Single-residue edits to a minibinder against a peptidyl-prolyl cis-trans isomerase

The target was a peptidyl-prolyl cis-trans isomerase from Pseudomonadota.

Target sequence: MTDSTNNAAAGDELVLPSGVKLTFKKRGTGTQKPTPNSIVEVHYEGTFLDGRVFDSSIKRNEKISFPLNRVIPAWTQALCEMVVGDRAIVFCPSDTAYGARGAGPIPGNTDLVFDVELFDIR

Starting binder sequence: MSLKDFAEERLFEIAAKYGEEYGNLQIMSAANRAVQYYLKNEGTPEELAEELFEIYKKEHGELYSEEELEELREIIRDAFQDIKELAEEYERLQ

Modelled complex:
């Protein structure tokens, strides 16, 4: 794959067995990937499929840290495929997110999309 | 070690208290945001919690029922009390 950062957009996709799909917008230069026990530092924006934002760190310019063994399964799976500097659009089937129960403003059986950029792994 | 670093190491304790009711990712985000807000702003924990709650309500309030908004307010208030206690513990360790 040629270096797509010089072309302003990358279209690389990775579809995981669970149905989680990463579409890479930017590829980092690191080689280390998180493990399920890692703490990651990210910017993210979560949206419903219709584009409504339900949470975002980007608008407030505040990076957020998450332990990957305590987040939704889609995040654990997706972040473990990323390196520092990657930015990806992560499609999360509902059974990898909040399932039939939902969570707060997220209804049950709702697929989600996250725009996630990885800044640090601990 | 800074208070921010200390708080992040203890983030699991803060988030675990609230995570079962609103999903881990959203609660983890809220806890992290509350720590950062406490560190960047002056005020009592009660004042800061109300300020952050009003920001959430303005940003996303249309997604919540009135009952859910009141629950969110209480979670944020409790989080700032926990953060105050954490900050006091940190000062004792210096």
């Amino acid at each position: 794959m040629t270096d797509s950062t010089n072309n302003a957009a990358a279209g690389d996709e990775l579809v995981l067995p669970s149905g989680v799909k990463l579409t890479f917008k930017k590829r980092g230069t690191g080689t280390q990937k998180p493990t399920p026990n890692s703490i990651v530092e990210v910017h993210y924006e979560g949206t419903f499929l219709d584009g409504r934002v339900f949470d975002s760190s980007i608008k407030r310019n505040e990076k957020i840290s998450f332990p990957l063994n305590r987040v939704i399964p889609a995040w654990t799976q997706a972040l473990c495929e990323m390196v520092v500097g990657d930015r990806a659009i992560v499609f999360c089937p509902s059974d990898t997110a909040y399932g039939a129960r939902g969570a707060g403003p997220i209804p049950g059986n709702t697929d989600l999309v996250f725009d996630v950029e990885l800044f640090d792994i601990r | 070690m800074s208070l921010k670093d200390f708080a992040e190491e203890r983030l699991f304790e803060i988030a675990a208290k609230y995570g079962e009711e609103y999903g881990n990712l959203q609660i983890m985000s809220a806890a992290n945001r509350a720590v950062q807000y406490y560190l960047k702003n002056e005020g009592t924990p009660e004042e800061l919690a109300e300020e952050l709650f009003e920001i959430y309500k303005k940003e996303h309030g249309e997604l919540y029922s009135e009952e859910e908004l009141e629950e969110l307010r209480e979670i944020i208030r409790d989080a700032f009390q926990d953060i105050k206690e954490l900050a006091e513990e940190y000062e004792r360790l210096q």

All structures were computer models, and the effects on binding were predicted from them rather than measured.

Round 1 tested D5N in the binder's first helix, where Asp5 had no stable contact with the target. With this edit, the variant was expected to far surpass the starting design in binding. Asn5 lay against target Arg122 and hydrogen-bonded to it, while binder Glu13 gained a salt bridge to target Arg70. Better seating of the helix may have outweighed the loss of a salt bridge between binder Lys40 and target Glu62. The variant became the parent sequence, the best design so far and the basis for further edits.

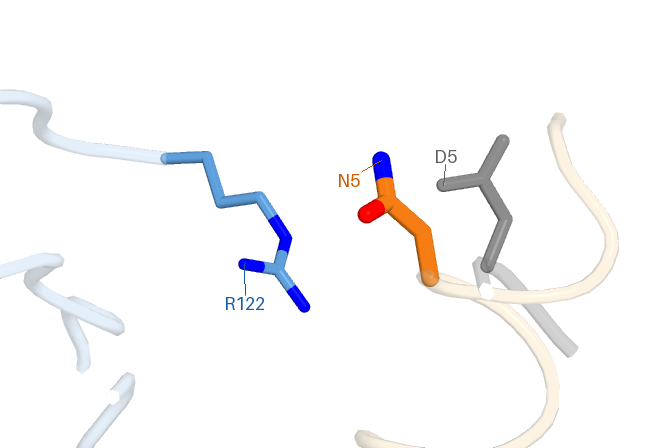
D5N beside target Arg122, with the old side chain in gray, the new one in orange and the target residue in blue. The close-ups each come from a single predicted structure, whose polar contacts are dashed; the discussion ignores those that don't recur across predictions.

Round 2 made L63D in the third helix, where Leu63 rested on target Phe54 and Pro105. The variant was predicted to bind far more loosely than the parent sequence and was discarded. Asp63 made no lasting contact, probably because a short, charged side chain is poorly suited to this nonpolar patch.

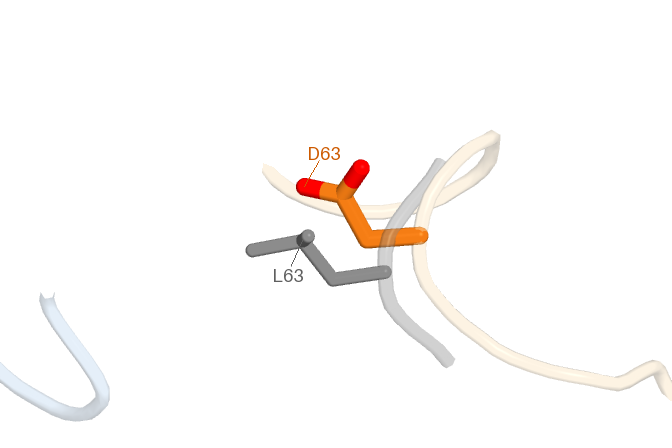
L63D, with the previous binder superimposed on the new pose.

Round 3 introduced E9K in the first helix, where Glu9 grazed target Ile39 and Arg122. Predicted binding went down sharply, and Glu9 was retained. Lys9 found no consistent partner, and the salt bridge from binder Glu13 to target Arg70 disappeared. A positive charge near target Arg122 may have unsettled the helix.

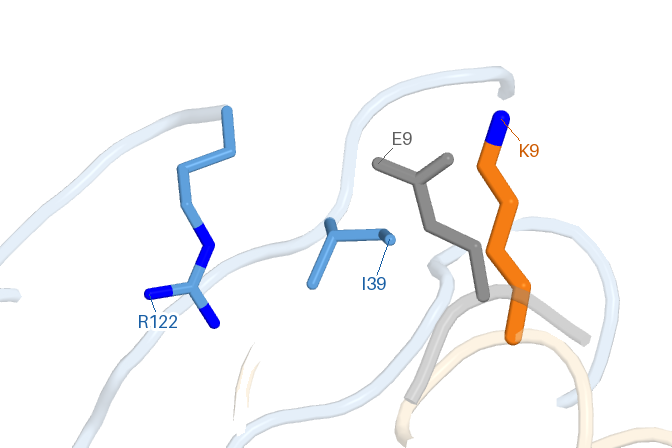
E9K with target Ile39 and Arg122.

Round 4 examined E20A, also in the first helix, where Glu20 just reached target Arg101. The change hurt modelled binding severely and was dropped. Ala20 had no persistent contact. Loss of attraction to the arginine may have contributed, although so light a contact did not readily explain so large an effect.

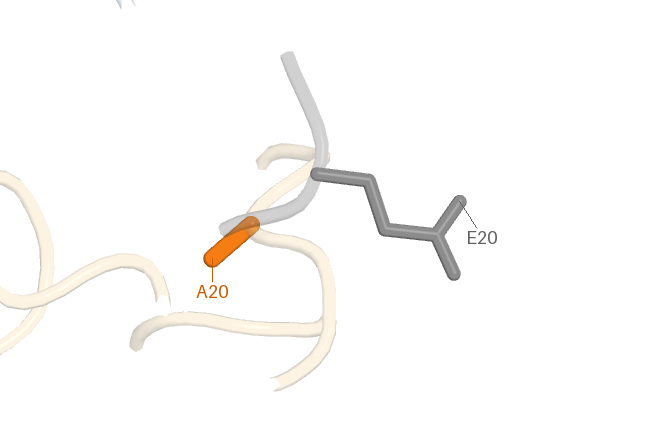
E20A, with the previous binder superimposed on the new pose.

Round 5 tested R33V in the second helix. Arg33 lay against target Arg60, Glu62 and Ile64, forming a salt bridge with the glutamate despite the like charge nearby. The variant behaved in the model as a badly compromised binder and was rejected. Val33 touched only target Arg60. Binder Lys40 took over the pairing with target Glu62, but this apparently could not replace the reach and charge of Arg33.

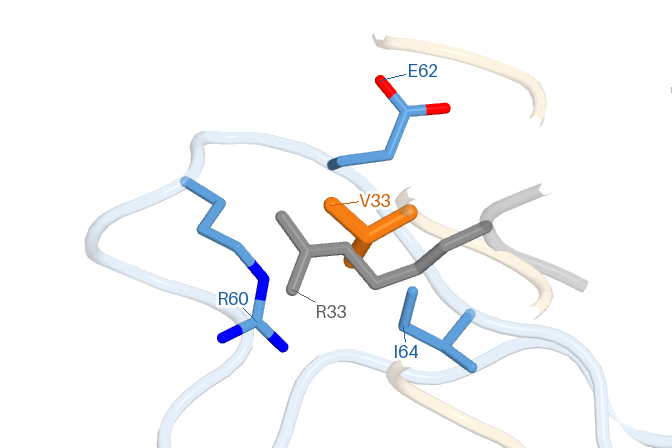
R33V with target Arg60, Glu62 and Ile64.

Round 6 made K17P in the first helix, where Lys17 had no regular partner on the target. The substitution enhanced predicted affinity and joined D5N in the parent sequence. Pro17 likewise had no partner, so direct contacts did not explain the gain. Proline restricts the backbone and may have favorably reshaped the later part of the helix.

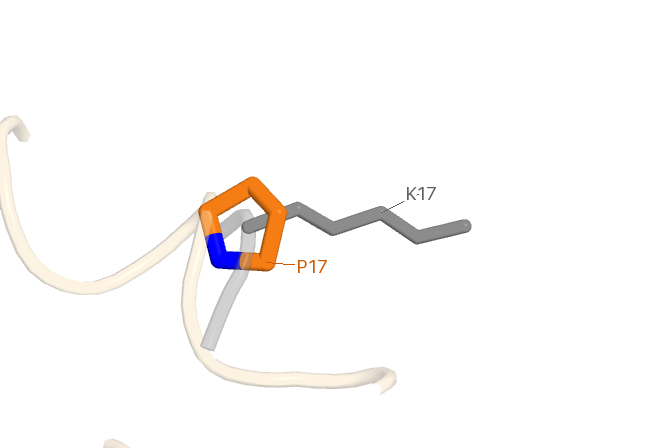
K17P, with no target residue near enough to be shown.

Round 7 introduced Q26M in the second helix, where Gln26 touched and hydrogen-bonded to target Tyr98. Given this edit, the variant was expected to fall far short of the parent sequence in binding, and it was set aside. Met26 instead met target Phe54, Pro105 and Ile106. These nonpolar contacts seemingly did not compensate for losing the amide's bond to the tyrosine.

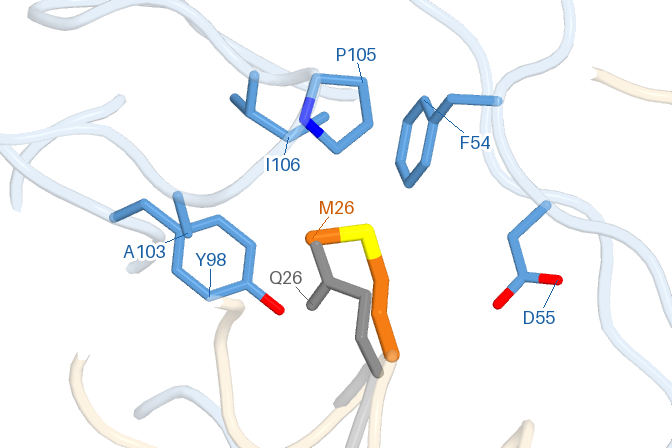
Q26M with target Phe54, Asp55, Tyr98, Ala103, Pro105 and Ile106.

Round 8 examined Q36A further along that helix, where Gln36 hydrogen-bonded to the backbone of target Lys63. Binding was predicted to be much looser, so Gln36 stayed. Ala36 only brushed target Glu62, and binder Gln26 lost its hydrogen bond to target Tyr98. Shortening the side chain to a methyl group probably removed a polar anchor that helped position the helix.

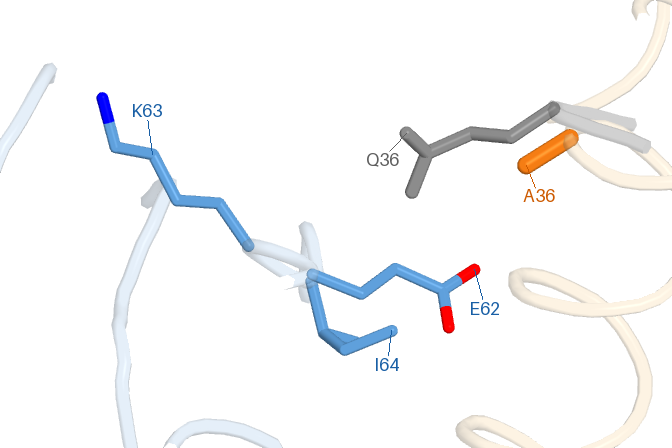
Q36A with target Glu62, Lys63 and Ile64.

Round 9 tested E59Q in the third helix, where Glu59 made marginal contact with target Arg60. Computed binding dropped steeply, and the edit was discarded. Gln59 kept the same marginal contact, leaving the result without a clear structural explanation. Attraction between opposite charges, which does not require close packing, may have mattered here.

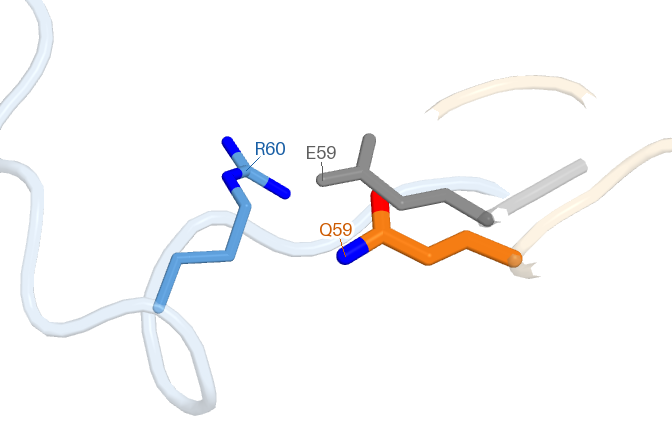
E59Q with target Arg60.

Round 10 made T44S in a binder loop, where Thr44 had no sustained contact with the target. The change was essentially neutral for predicted binding and was not adopted. Ser44 also stayed out of the interface, consistent with little role for the missing methyl group.

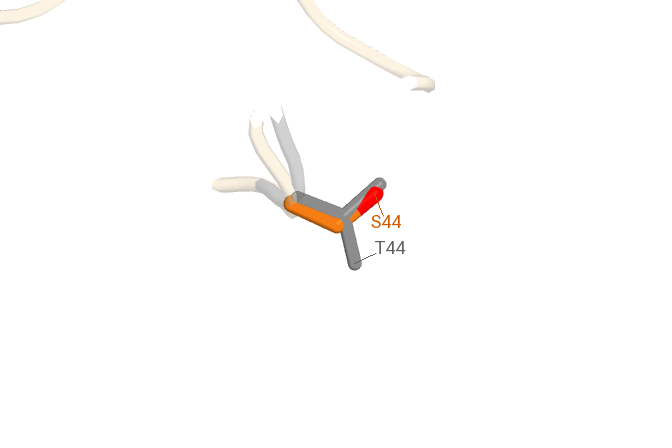
T44S, with no target residue near enough to be shown.

Round 11 introduced M28S in the second helix, where Met28 lay across target Phe66, Pro67 and Arg70. The variant was modelled as a much poorer binder and was rejected. Ser28 reached only target Phe66, while binder Phe12 lost contact with target Ile39 and binder Glu13 lost its salt bridge. The long methionine side chain probably both filled the interface and supported the neighboring helix.

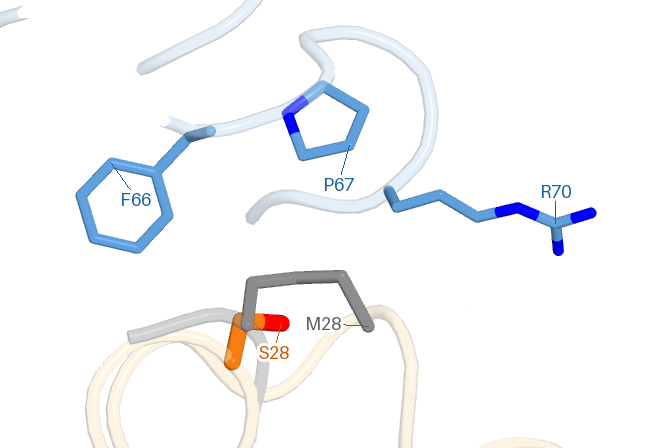
M28S with target Phe66, Pro67 and Arg70.

Round 12 examined R33E, reversing the charge of the binder arginine that touched target Arg60 and Ile64 and paired with target Glu62. The substitution greatly reduced predicted affinity and was dropped. Glu33 kept the packing but formed its salt bridge with target Arg60, and binder Phe12 lost contact with target Ile39 and Pro67. Together with R33V, this suggested that pairing position 33 with target Glu62 mattered more than relieving the repulsion between the arginines.

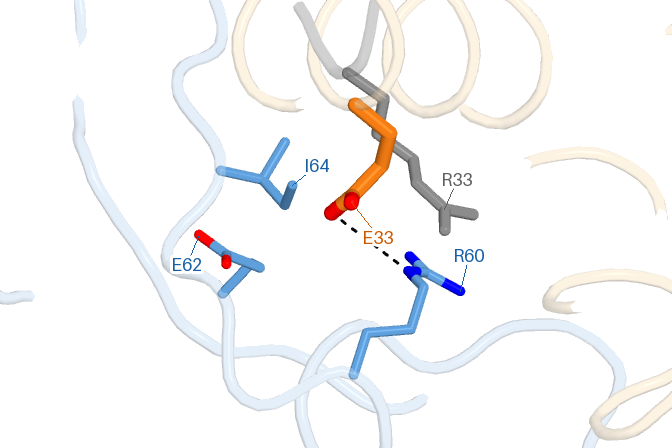
R33E with target Arg60, Glu62 and Ile64.

Round 13 tested N32I in the second helix. Asn32 sat against target Ile64 and Ser65 and hydrogen-bonded to the serine backbone. With this edit, binding was expected to fall well below that of the parent sequence, so Asn32 was kept. Ile32 retained only the contact with target Ile64. The target strand apparently favored a polar partner for its backbone, a role the isoleucine side chain cannot fill.

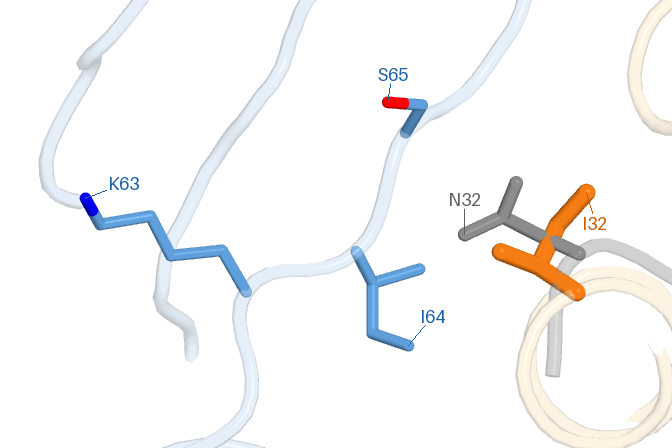
N32I with target Lys63, Ile64 and Ser65.

Round 14 made H60Y in the third helix, where His60 touched target Asp55 and hydrogen-bonded to the backbone of target Phe54. Predicted binding was roughly on par with the parent sequence, which was left unchanged. Tyr60 still touched target Asp55 and now hydrogen-bonded to it and to target Arg60. One set of polar contacts seemed to have been traded for another of similar value.

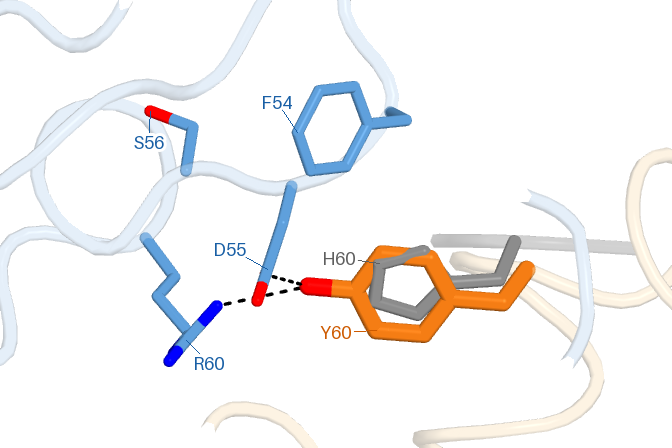
H60Y with target Phe54, Asp55, Ser56 and Arg60.

Round 15 introduced L63F at the third-helix leucine that rested on target Phe54 and Pro105. Predicted binding went up, and the parent sequence became D5N+K17P+L63F. Phe63 kept the same partners, while new hydrogen bonds joined binder Ser29 to target Arg60 and binder His60 to target Asp55. Aromatic rings pack well against both phenylalanine and proline, and a better fit there may have settled the surrounding interface.

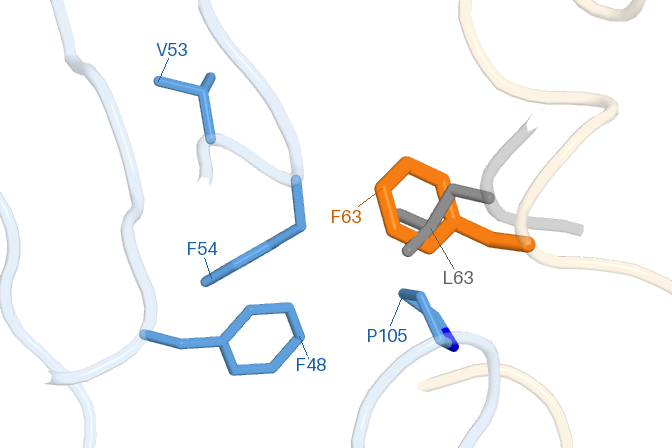
L63F with target Phe48, Val53, Phe54 and Pro105.

Round 16 examined G23H in the loop between the first two helices, where Gly23 skimmed target Tyr98, Ala103 and Gly104. The change was predicted to hurt binding severely and was rejected. His23 made only glancing contacts. Backbone hydrogen bonds from binder Glu21 to target Gly104 and from binder Asn24 to target Tyr98 were lost, as was the salt bridge from binder Glu20 to target Arg101. The turn probably depended on glycine's small size or conformational freedom.

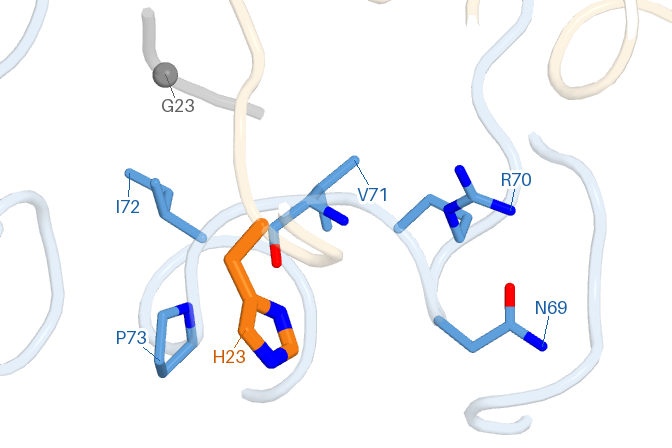
G23H with target Asn69, Arg70, Val71, Ile72 and Pro73, the previous binder superimposed on the new pose.

Round 17 tested E9M in the first helix, where Glu9 now rested against target Ile39. The variant behaved in the model much like the parent sequence and was not carried forward. Met9 touched target Ile39 only lightly. The negative charge therefore seemed dispensable, suggesting that E9K had suffered mainly from adding a positive one.

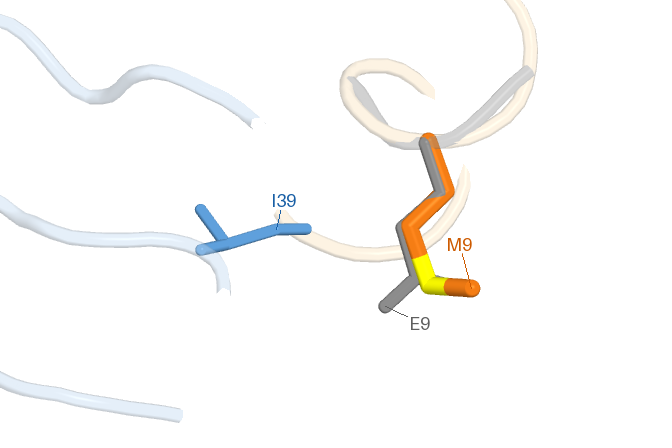
E9M with target Ile39.

Round 18 made F63W, enlarging the binder ring that lay on target Phe54 and Pro105. The substitution was about neutral for predicted affinity, and Phe63 remained. Trp63 kept both partners and also reached target Phe48. The patch appeared to accommodate a larger ring without rewarding it.

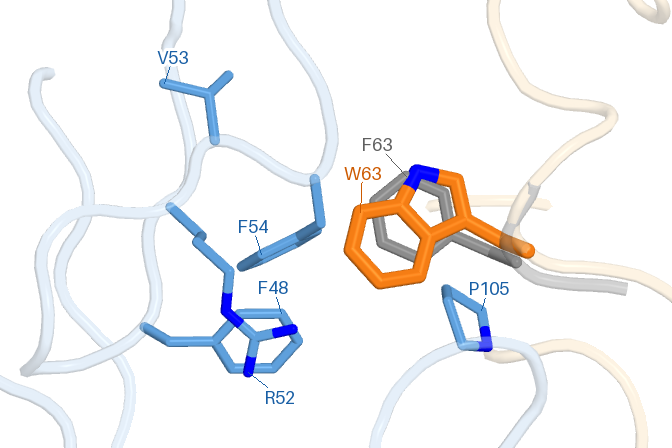
F63W with target Phe48, Arg52, Val53, Phe54 and Pro105.

Round 19 introduced L25F in the second helix, where Leu25 occupied a pocket formed by target Phe66, Val71, Ile72, Trp75 and Phe114. Given this edit, the variant was expected to fall short of the parent sequence in binding, and it was discarded. Phe25 gained contact with target Tyr44 but lost target Val71 and Ile72, and binder Ser29 lost its hydrogen bond to target Arg60. A flat ring probably matched the pocket less well than branched leucine.

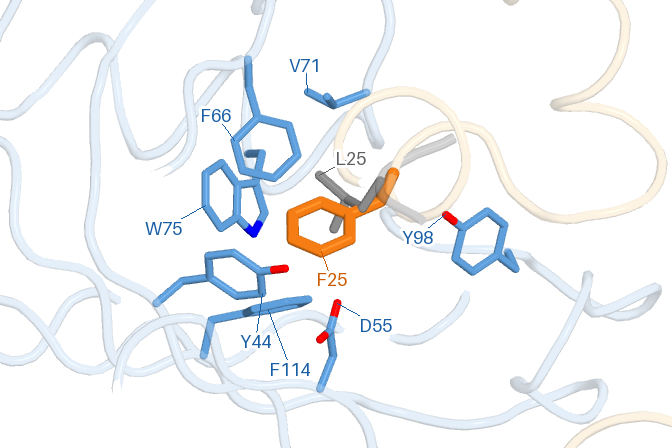
L25F with target Tyr44, Asp55, Phe66, Val71, Trp75, Tyr98 and Phe114.

The best design overall was D5N+K17P+L63F. Its interface was modelled with confidence, and it was predicted to bind far better than the starting design.

Final binder sequence: MSLKNFAEERLFEIAAPYGEEYGNLQIMSAANRAVQYYLKNEGTPEELAEELFEIYKKEHGEFYSEEELEELREIIRDAFQDIKELAEEYERLQ

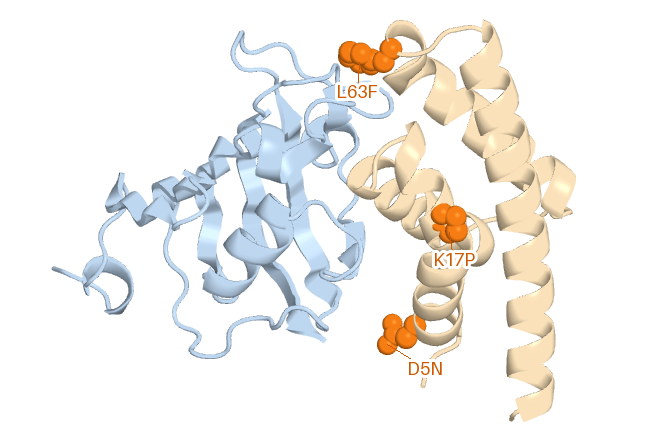
The final complex, with the target in pale blue, the binder in pale orange and the side chains that differ from the start as orange spheres.

Overall, the predictions favored a binder whose second helix combined fitted nonpolar side chains with specific polar anchors. Leu25 suited the target's hydrophobic pocket, and the long Met28 covered the adjacent surface. Amides were preferred at binder positions 26, 32 and 36, where they bonded to target Tyr98 and the backbones of target Ser65 and Lys63, respectively. Arginine was preferred at position 33, within reach of target Glu62.

Around that helix, the predictions favored an aromatic residue at binder position 63 against target Phe54 and Pro105, asparagine at 5 beside target Arg122, and glutamates at 20 and 59 near target arginines. Proline at 17 and glycine at 23 were also preferred, possibly for backbone shape, while positions 44 and 60 tolerated the replacements tried. The predictions argued against a positive charge at binder position 9, an acidic residue at 33 or 63, added bulk at 23 or 25, a short side chain at 28, and nonpolar replacements for the polar anchors.